# Nanobody design review: an Ignavibacteriota sorting domain protein

The target is a secretion system C-terminal sorting domain-containing protein from Ignavibacteriota.

Target sequence: MIISSDGIMMTKQFIFSYAGPKEFKLEQNFPNPFNPTTTIQYQIPVIASETKQSAVKLIVYDILGSEVATLVNDEQEAGYYEVSWNASNFASGAYIYRLQTGSFVSVKKMMLLR

Starting nanobody, numbered sequentially rather than by an antibody scheme: QVQLQESGGGLVQAGGSLRLSCTASGRSLSNYVFGWFRQAPGKEREFVATVLWSSGYTDYADSVKGRFTISRDNAKNTVYLQMNSLKPEDTAVYYCAAEELLSGSSGEGDAYWGQGTQVTVSS

Predicted starting complex, target first:
Amino acid sequence: MIISSDGIMMTKQFIFSYAGPKEFKLEQNFPNPFNPTTTIQYQIPVIASETKQSAVKLIVYDILGSEVATLVNDEQEAGYYEVSWNASNFASGAYIYRLQTGSFVSVKKMMLLR
Amino acid sequence: QVQLQESGGGLVQAGGSLRLSCTASGRSLSNYVFGWFRQAPGKEREFVATVLWSSGYTDYADSVKGRFTISRDNAKNTVYLQMNSLKPEDTAVYYCAAEELLSGSSGEGDAYWGQGTQVTVSS
Repeated sequence: MIISSDGIMMTKQFIFSYAGPKEFKLEQNFPNPFNPTTTIQYQIPVIASETKQSAVKLIVYDILGSEVATLVNDEQEAGYYEVSWNASNFASGAYIYRLQTGSFVSVKKMMLLR
Repeated sequence: QVQLQESGGGLVQAGGSLRLSCTASGRSLSNYVFGWFRQAPGKEREFVATVLWSSGYTDYADSVKGRFTISRDNAKNTVYLQMNSLKPEDTAVYYCAAEELLSGSSGEGDAYWGQGTQVTVSS
């Protein structure tokens, strides 16, 4: 909460950060198939601990299991998030993206059609 | 820039139903989360329901689960709150809200409130 120079309490811009999602979730990318850019949305819930940011990794792999991109590797507060991947330097095919936050893991597949 | 206009509030007897609408004008909504909040006289604003525009994912406050349903209509740029089995304690001004999804670790994005619509549930 920020107070302005005239003493009036200024409201934070993040309406949904304190009334945020109740569960972790990884959404299917869109568009899918994509060329060459796609968007991945996910959500980080409010966690029982006082300070809590979650350690969040969102990594793209090829079908052989090799890491090809790191889209998120950061501490994040509760909220609704998105990130884009521009795959213009990658071959057409299936890719896997994996969200890990502590013990939560979710995996989805996406199709690049160049 | 997004502008929000609520409608559908009114007076209804306990056990009745009401549907609120929130029409968004402006640009693409695919990177926004929408929700309804309410504020009764003398109380703090409280969360009611959320819908993620792109996927349709929803979430609800425990006090309204099973009675209220949030949805959206892509063609009309409209979010709805269907309120069934209304109770006097649901009496409040209901506000539509929209907030841009967070990009990476950024904690800043555009956020908008509607002007509110009164819902009054008589016993």

Every structure here is modeled, and every verdict on binding is a prediction drawn from it, not a measurement.

1. The binder with Gly107 to Ile is predicted to engage the target about as strongly as the starting design, which remains the incumbent. This CDR3 position trades a faint contact with target Phe14 for equally faint ones with Ile2, Met10 and Lys12. The pose shifts, and binder Gly104 loses its backbone hydrogen bond to target Gln76.

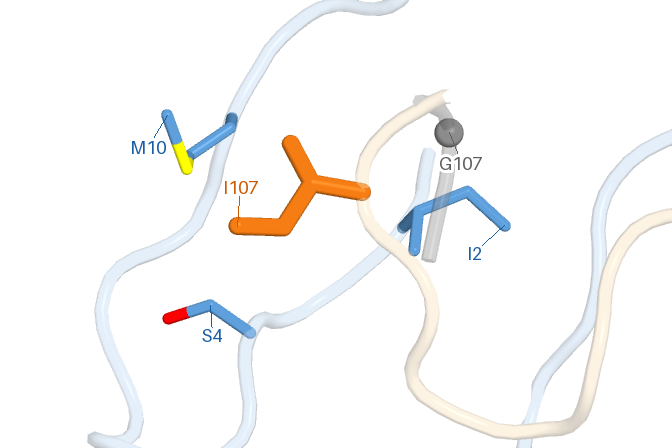
Gly107 to Ile, with the old binder laid onto the new pose: old residue gray, new orange, and target Ile2, Ser4 and Met10 blue. Throughout, dashed lines are the polar contacts of just the one model drawn; the text follows the consensus of the predictions, so the two can differ.

2. By the model's reckoning, the Leu101 to Ile mutant is a far weaker binder than the incumbent. In CDR3, leucine rests against the target's strand residues Gln41, Tyr80, Tyr81 and Glu82; with isoleucine, the binder cannot be placed reliably. Both are similarly hydrophobic, so branching next to the backbone may be the problem.

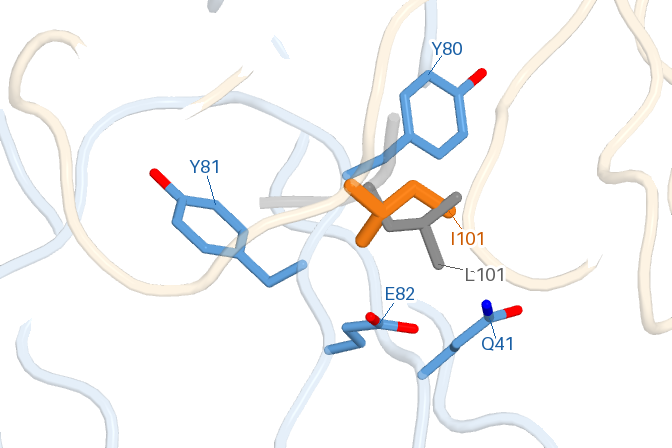
Leu101 to Ile, with target Gln41, Tyr80, Tyr81 and Glu82.

3. The form carrying Leu101 to Phe and Ser105 to Pro is predicted to grip the target more tightly, and becomes the incumbent. Phe101 meets the same target residues as leucine, while Pro105, like serine, only grazes target Asp74. Binder Leu52 moves from target Glu27 to Tyr80. The ring may fill its site better, or proline may stiffen CDR3, but neither mutation is tested alone.

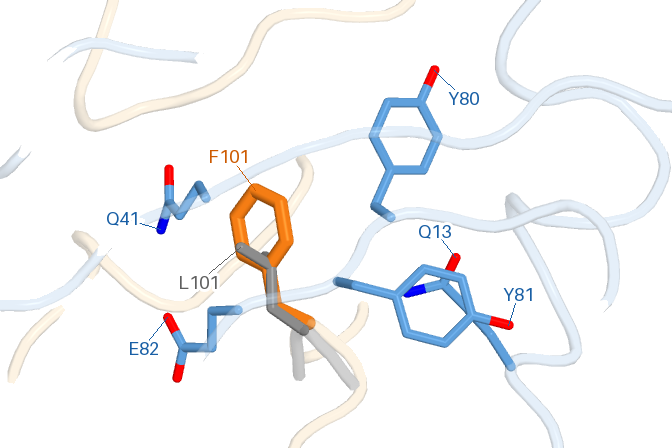
Leu101 to Phe, with target Gln13, Gln41, Tyr80, Tyr81 and Glu82.

4. With Phe101 to Lys, predicted affinity falls sharply. The ring's contacts with target Gln41 and Tyr80 through Glu82 give way to an uncertain pose. A flexible, charged side chain probably suits this partly aromatic surface poorly, even with Glu82 nearby.

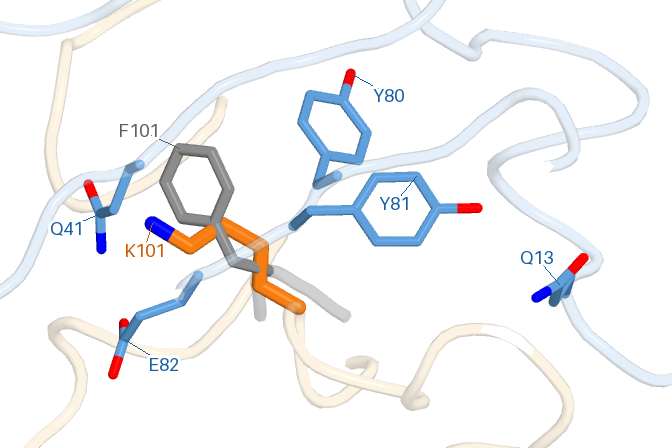
Phe101 to Lys, with target Gln13, Gln41, Tyr80, Tyr81 and Glu82.

5. When Phe101 to Tyr is modeled, the complex is strongly destabilized, and no dependable pose emerges. Only a hydroxyl is added, which suggests that the target site around Gln41 and Tyr80 lacks either room or a hydrogen-bonding partner for it.

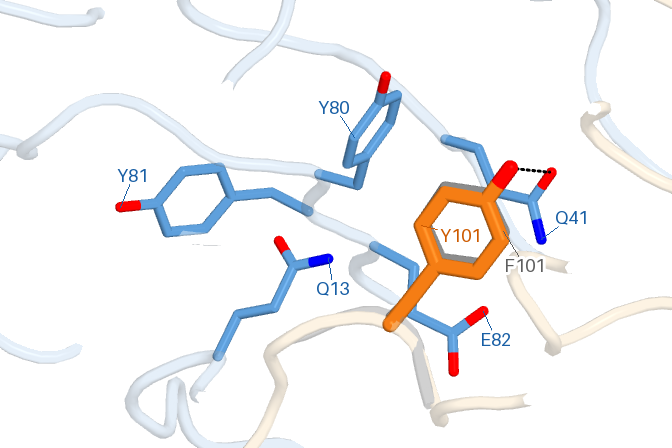
Phe101 to Tyr, with target Gln13, Gln41, Tyr80, Tyr81 and Glu82.

6. The mutant combining Ser55 to Asp and Asp59 to Leu is expected to engage the target far less strongly than the incumbent. In the incumbent's CDR2, Ser55 brushes target Glu27 and Asp59 forms a salt bridge with target Lys22. The mutant has no trustworthy pose. Placing an acid near Glu27 or removing the partner of Lys22 could each be responsible.

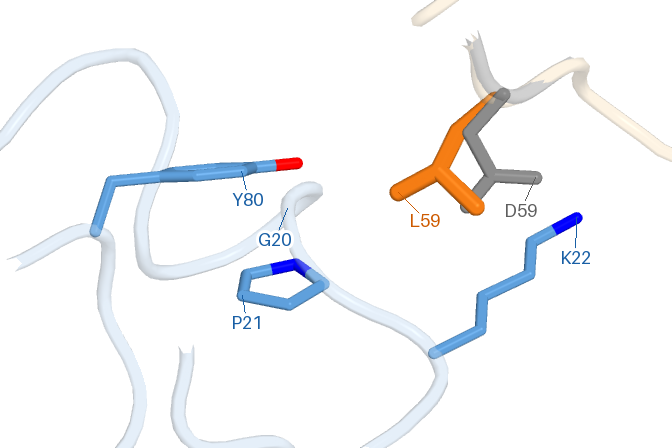
Asp59 to Leu, laid onto the earlier pose, with target Gly20, Pro21, Lys22 and Tyr80.

7. The model rates Gly104 to Asp a much weaker binder than the incumbent. This CDR3 glycine has no lasting target contact and the mutant cannot be placed with confidence, so contacts do not explain the result. The loop may need glycine's backbone freedom.

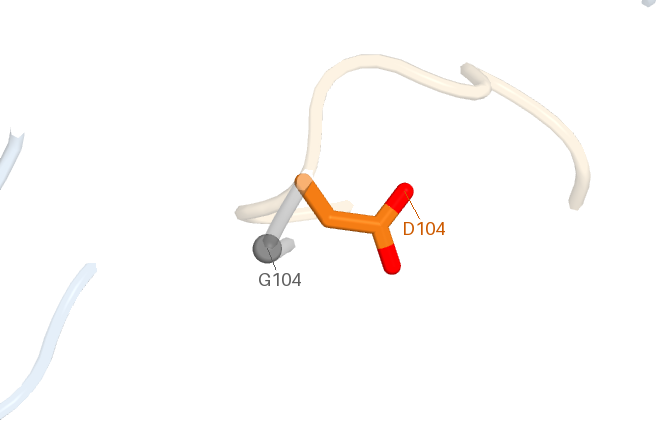
Gly104 to Asp, with no target residue close enough to draw.

8. The Gly35 to Phe form is predicted to grip the target far less tightly. Where this CDR1 glycine skims target Phe16, the ring lies against Ile15 and Ala19. The pose shifts, however: binder Val33 and Phe37 lose target Phe16, and binder Ser30 loses target Phe30. The added bulk seems to displace better contacts than it makes.

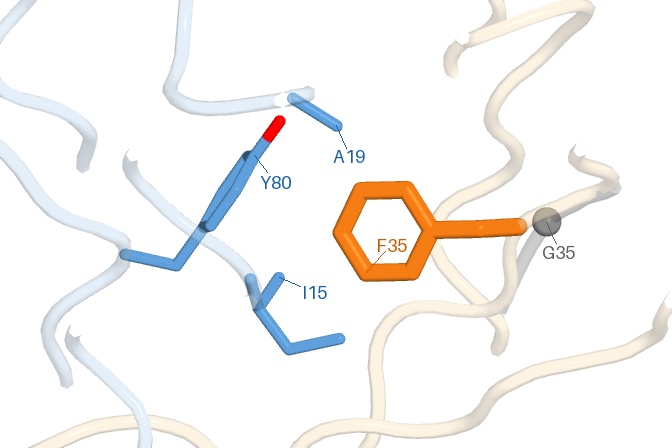
Gly35 to Phe, with the old binder laid onto the new pose, beside target Ile15, Ala19 and Tyr80.

9. With Leu102 to Arg, computed affinity improves, and the mutant becomes the incumbent. Leucine at this CDR3 position lies against target Lys12, Gln13 and Tyr81. Arginine keeps the Tyr81 contact and the backbone hydrogen bonds to target Tyr80 and Glu82, adding a salt bridge to Glu77 and a hydrogen bond to Tyr81. Its reach and charge plausibly explain the gain. Elsewhere, binder Leu52 and Ser55 engage target Glu27, while binder Asp59 loses its salt bridge.

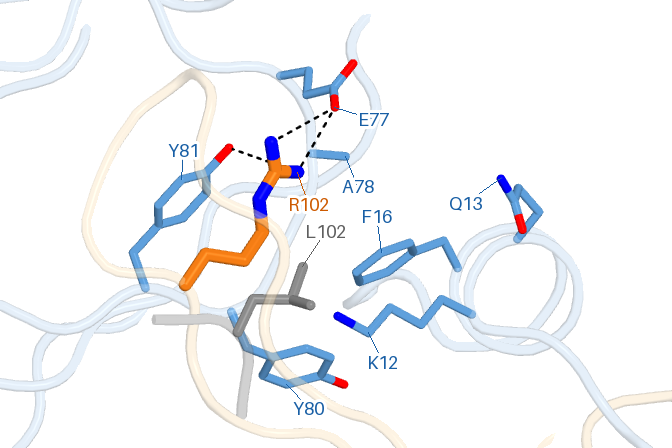
Leu102 to Arg, with target residues including Lys12, Gln13, Glu77, Tyr80 and Tyr81.

10. When Tyr57 to His is modeled, the complex is about as stable as before, and the incumbent stays. Histidine keeps this CDR2 position against target Lys25 but drops tyrosine's hydrogen bond to Glu23. That bond may be dispensable, or offset by a new one from binder Asp59 to the backbone of target Lys22.

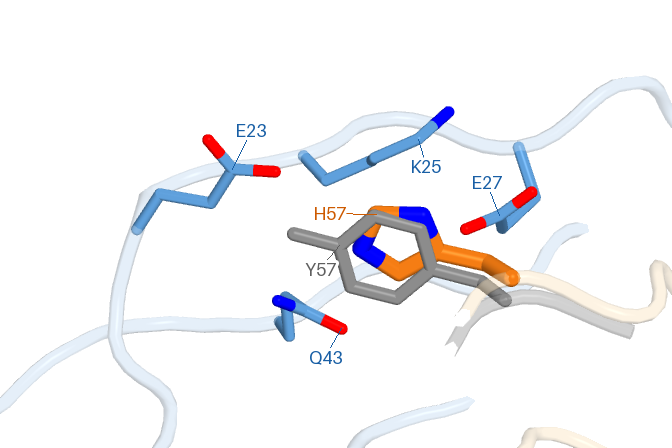
Tyr57 to His, with target Glu23, Lys25, Glu27 and Gln43.

11. The Tyr57 to Lys mutant is predicted to engage the target far less strongly than the incumbent. Lysine gains a salt bridge to target Glu27 but gives up Glu23 and Lys25. Binder Ser55 also loses its hydrogen bond to Glu27, and binder Asp59 its contact with target Lys22. A ring lying along Lys25 appears more useful than another positive charge beside it.

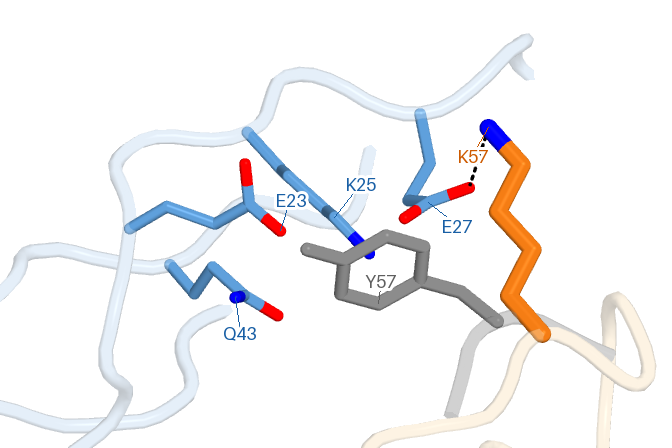
Tyr57 to Lys, with target Glu23, Lys25, Glu27 and Gln43.

12. By the model's estimate, Ser30 to Glu binds about as well as the incumbent, and is not kept. Either CDR1 residue leans on target Phe30 and hydrogen bonds to target Gln41 through its backbone, which probably explains the tolerance. Binder Arg102 loses some packing against target Glu77 at no evident cost.

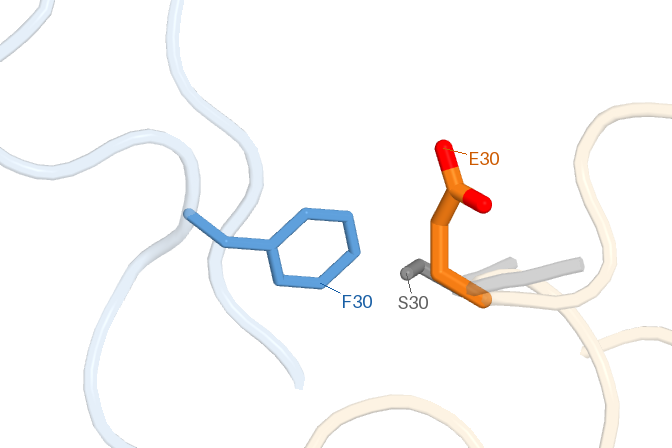
Binder Ser30 to Glu, with target Phe30.

13. The Ser54 to Gly form is expected to grip the target less tightly. This CDR2 serine sits against target Phe30 and hydrogen bonds to Gln41, whereas glycine holds no consistent contact. With no changes in contact elsewhere, losing that small polar side chain is the likely cause.

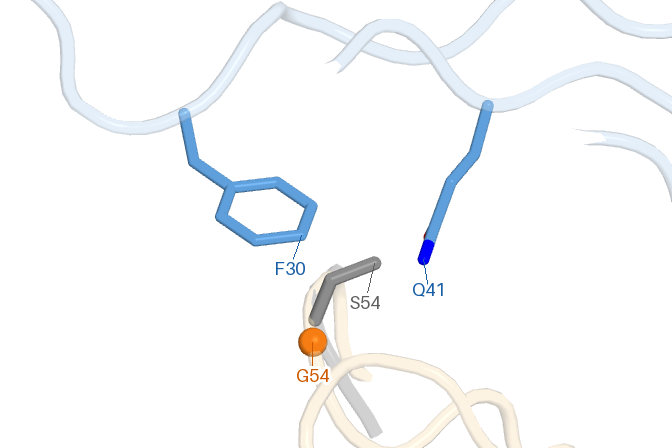
Ser54 to Gly, with target Phe30 and Gln41.

14. With Asn31 to Ser and Asp110 to Phe, predicted affinity improves, and both pass into the incumbent. In CDR1, Ser31 hydrogen bonds to target Glu82, which asparagine only brushes. In CDR3, Phe110 settles against target Tyr18, where aspartate has no stable partner. The pose shifts, moving binder Glu99 from target Phe16 to Tyr80 and bringing binder Trp113 onto Phe16. Either mutation could help, and their effects cannot be separated.

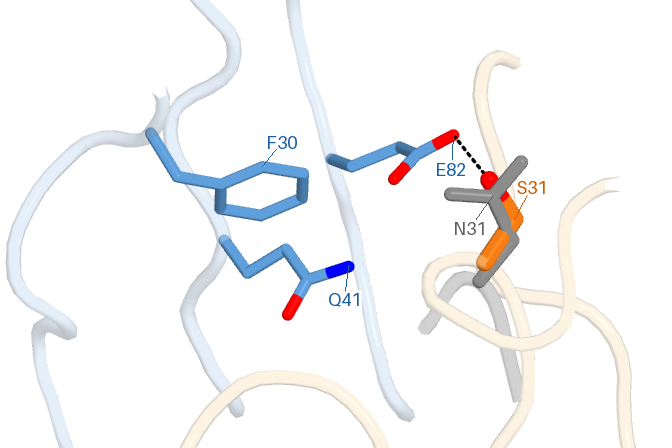
Asn31 to Ser, with target Phe30, Gln41 and Glu82.

15. When Thr50 to Val and Phe101 to Thr are modeled together, the complex is greatly destabilized and its pose is uncertain. Thr50 in CDR2 lightly touches target Tyr18 and Tyr80, while Phe101 covers target Gln41 and Tyr80 through Glu82. Earlier mutants make the small, polar, branched threonine at 101 the likelier cause, though valine may contribute.

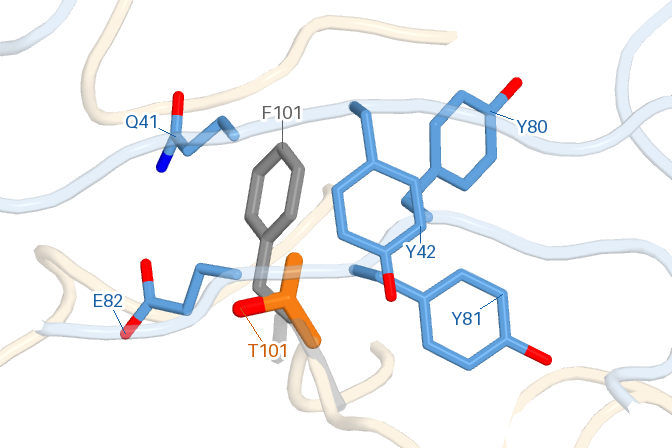
Phe101 to Thr, with target Gln41, Tyr42, Tyr80, Tyr81 and Glu82.

16. The Ser30 to Leu mutant is computed to engage the target about as strongly as the incumbent, so serine stays. Leucine preserves the contact with target Phe30 and the backbone hydrogen bond to Gln41. As with glutamate, the side chain's identity seems to matter little.

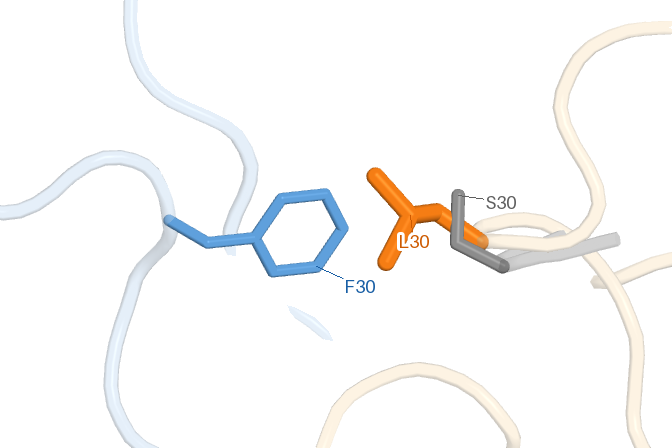
Binder Ser30 to Leu, with target Phe30.

17. The model judges Ser55 to Gly with Ser103 to Gly a far weaker binder than the incumbent. Ser55 hydrogen bonds to target Glu27, and Ser103 in CDR3 grazes target Glu82; the mutant finds no reliable pose. The missing hydroxyl at 55 or extra flexibility in either loop might account for this.

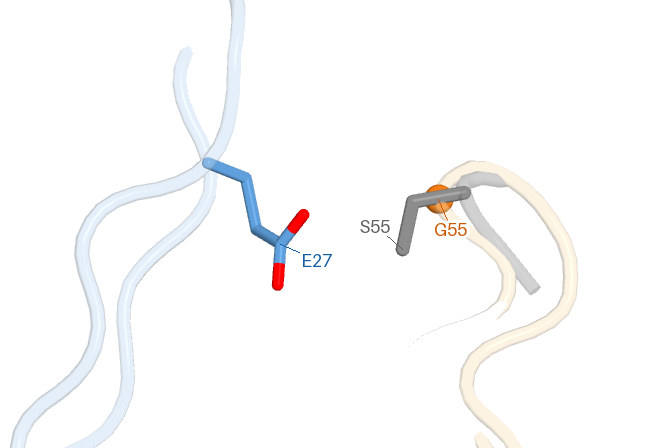
Ser55 to Gly, laid onto the earlier pose, with target Glu27.

The best design is mutant 14, which carries Asn31 to Ser, Leu101 to Phe, Leu102 to Arg, Ser105 to Pro and Asp110 to Phe. Its interface is modeled with confidence, and it is predicted to bind far better than the starting design.

Final sequence: QVQLQESGGGLVQAGGSLRLSCTASGRSLSSYVFGWFRQAPGKEREFVATVLWSSGYTDYADSVKGRFTISRDNAKNTVYLQMNSLKPEDTAVYYCAAEEFRSGPSGEGFAYWGQGTQVTVSS

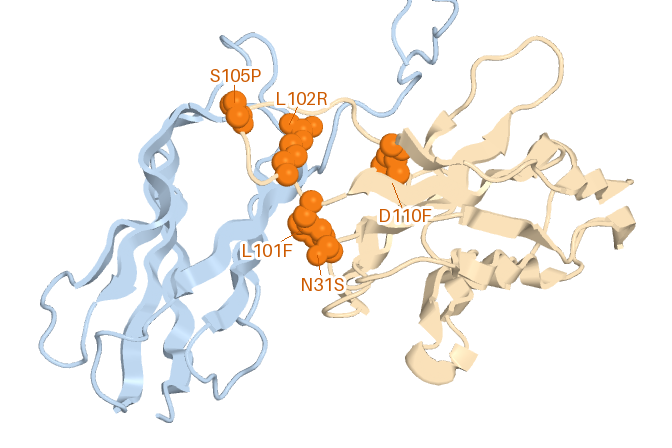
The final complex, with the target pale blue, the binder pale orange and side chains that differ from the start as orange spheres.

The predictions favor a binder whose CDR3 anchors on the target strand from Tyr80 to Glu82. Binder position 101 calls for a hydrophobic side chain without branching next to the backbone: phenylalanine or leucine, but not isoleucine, lysine or tyrosine. At 102, the backbone pairs with that strand while arginine reaches target Glu77, the only gain traced to a single mutation.

Around this anchor, the models favor serine at binder 54 for target Phe30 and Gln41, and a tyrosine or histidine ring at 57 for target Lys25. Binder Ser31 facing target Glu82, Ser55 facing Glu27 and Phe110 facing Tyr18 also look useful, as does binder Pro105, though that evidence comes from paired mutations. The binder's framework Phe37, Arg45, Phe47 and Trp113 cover target Phe16 and Tyr18 but remain untested.

Binder positions 30 and 107 accept the substitutions tried without benefit. The predictions argue against bulk at Gly35, aspartate at Gly104, and trading the ring at 57 for lysine, even when that creates a salt bridge.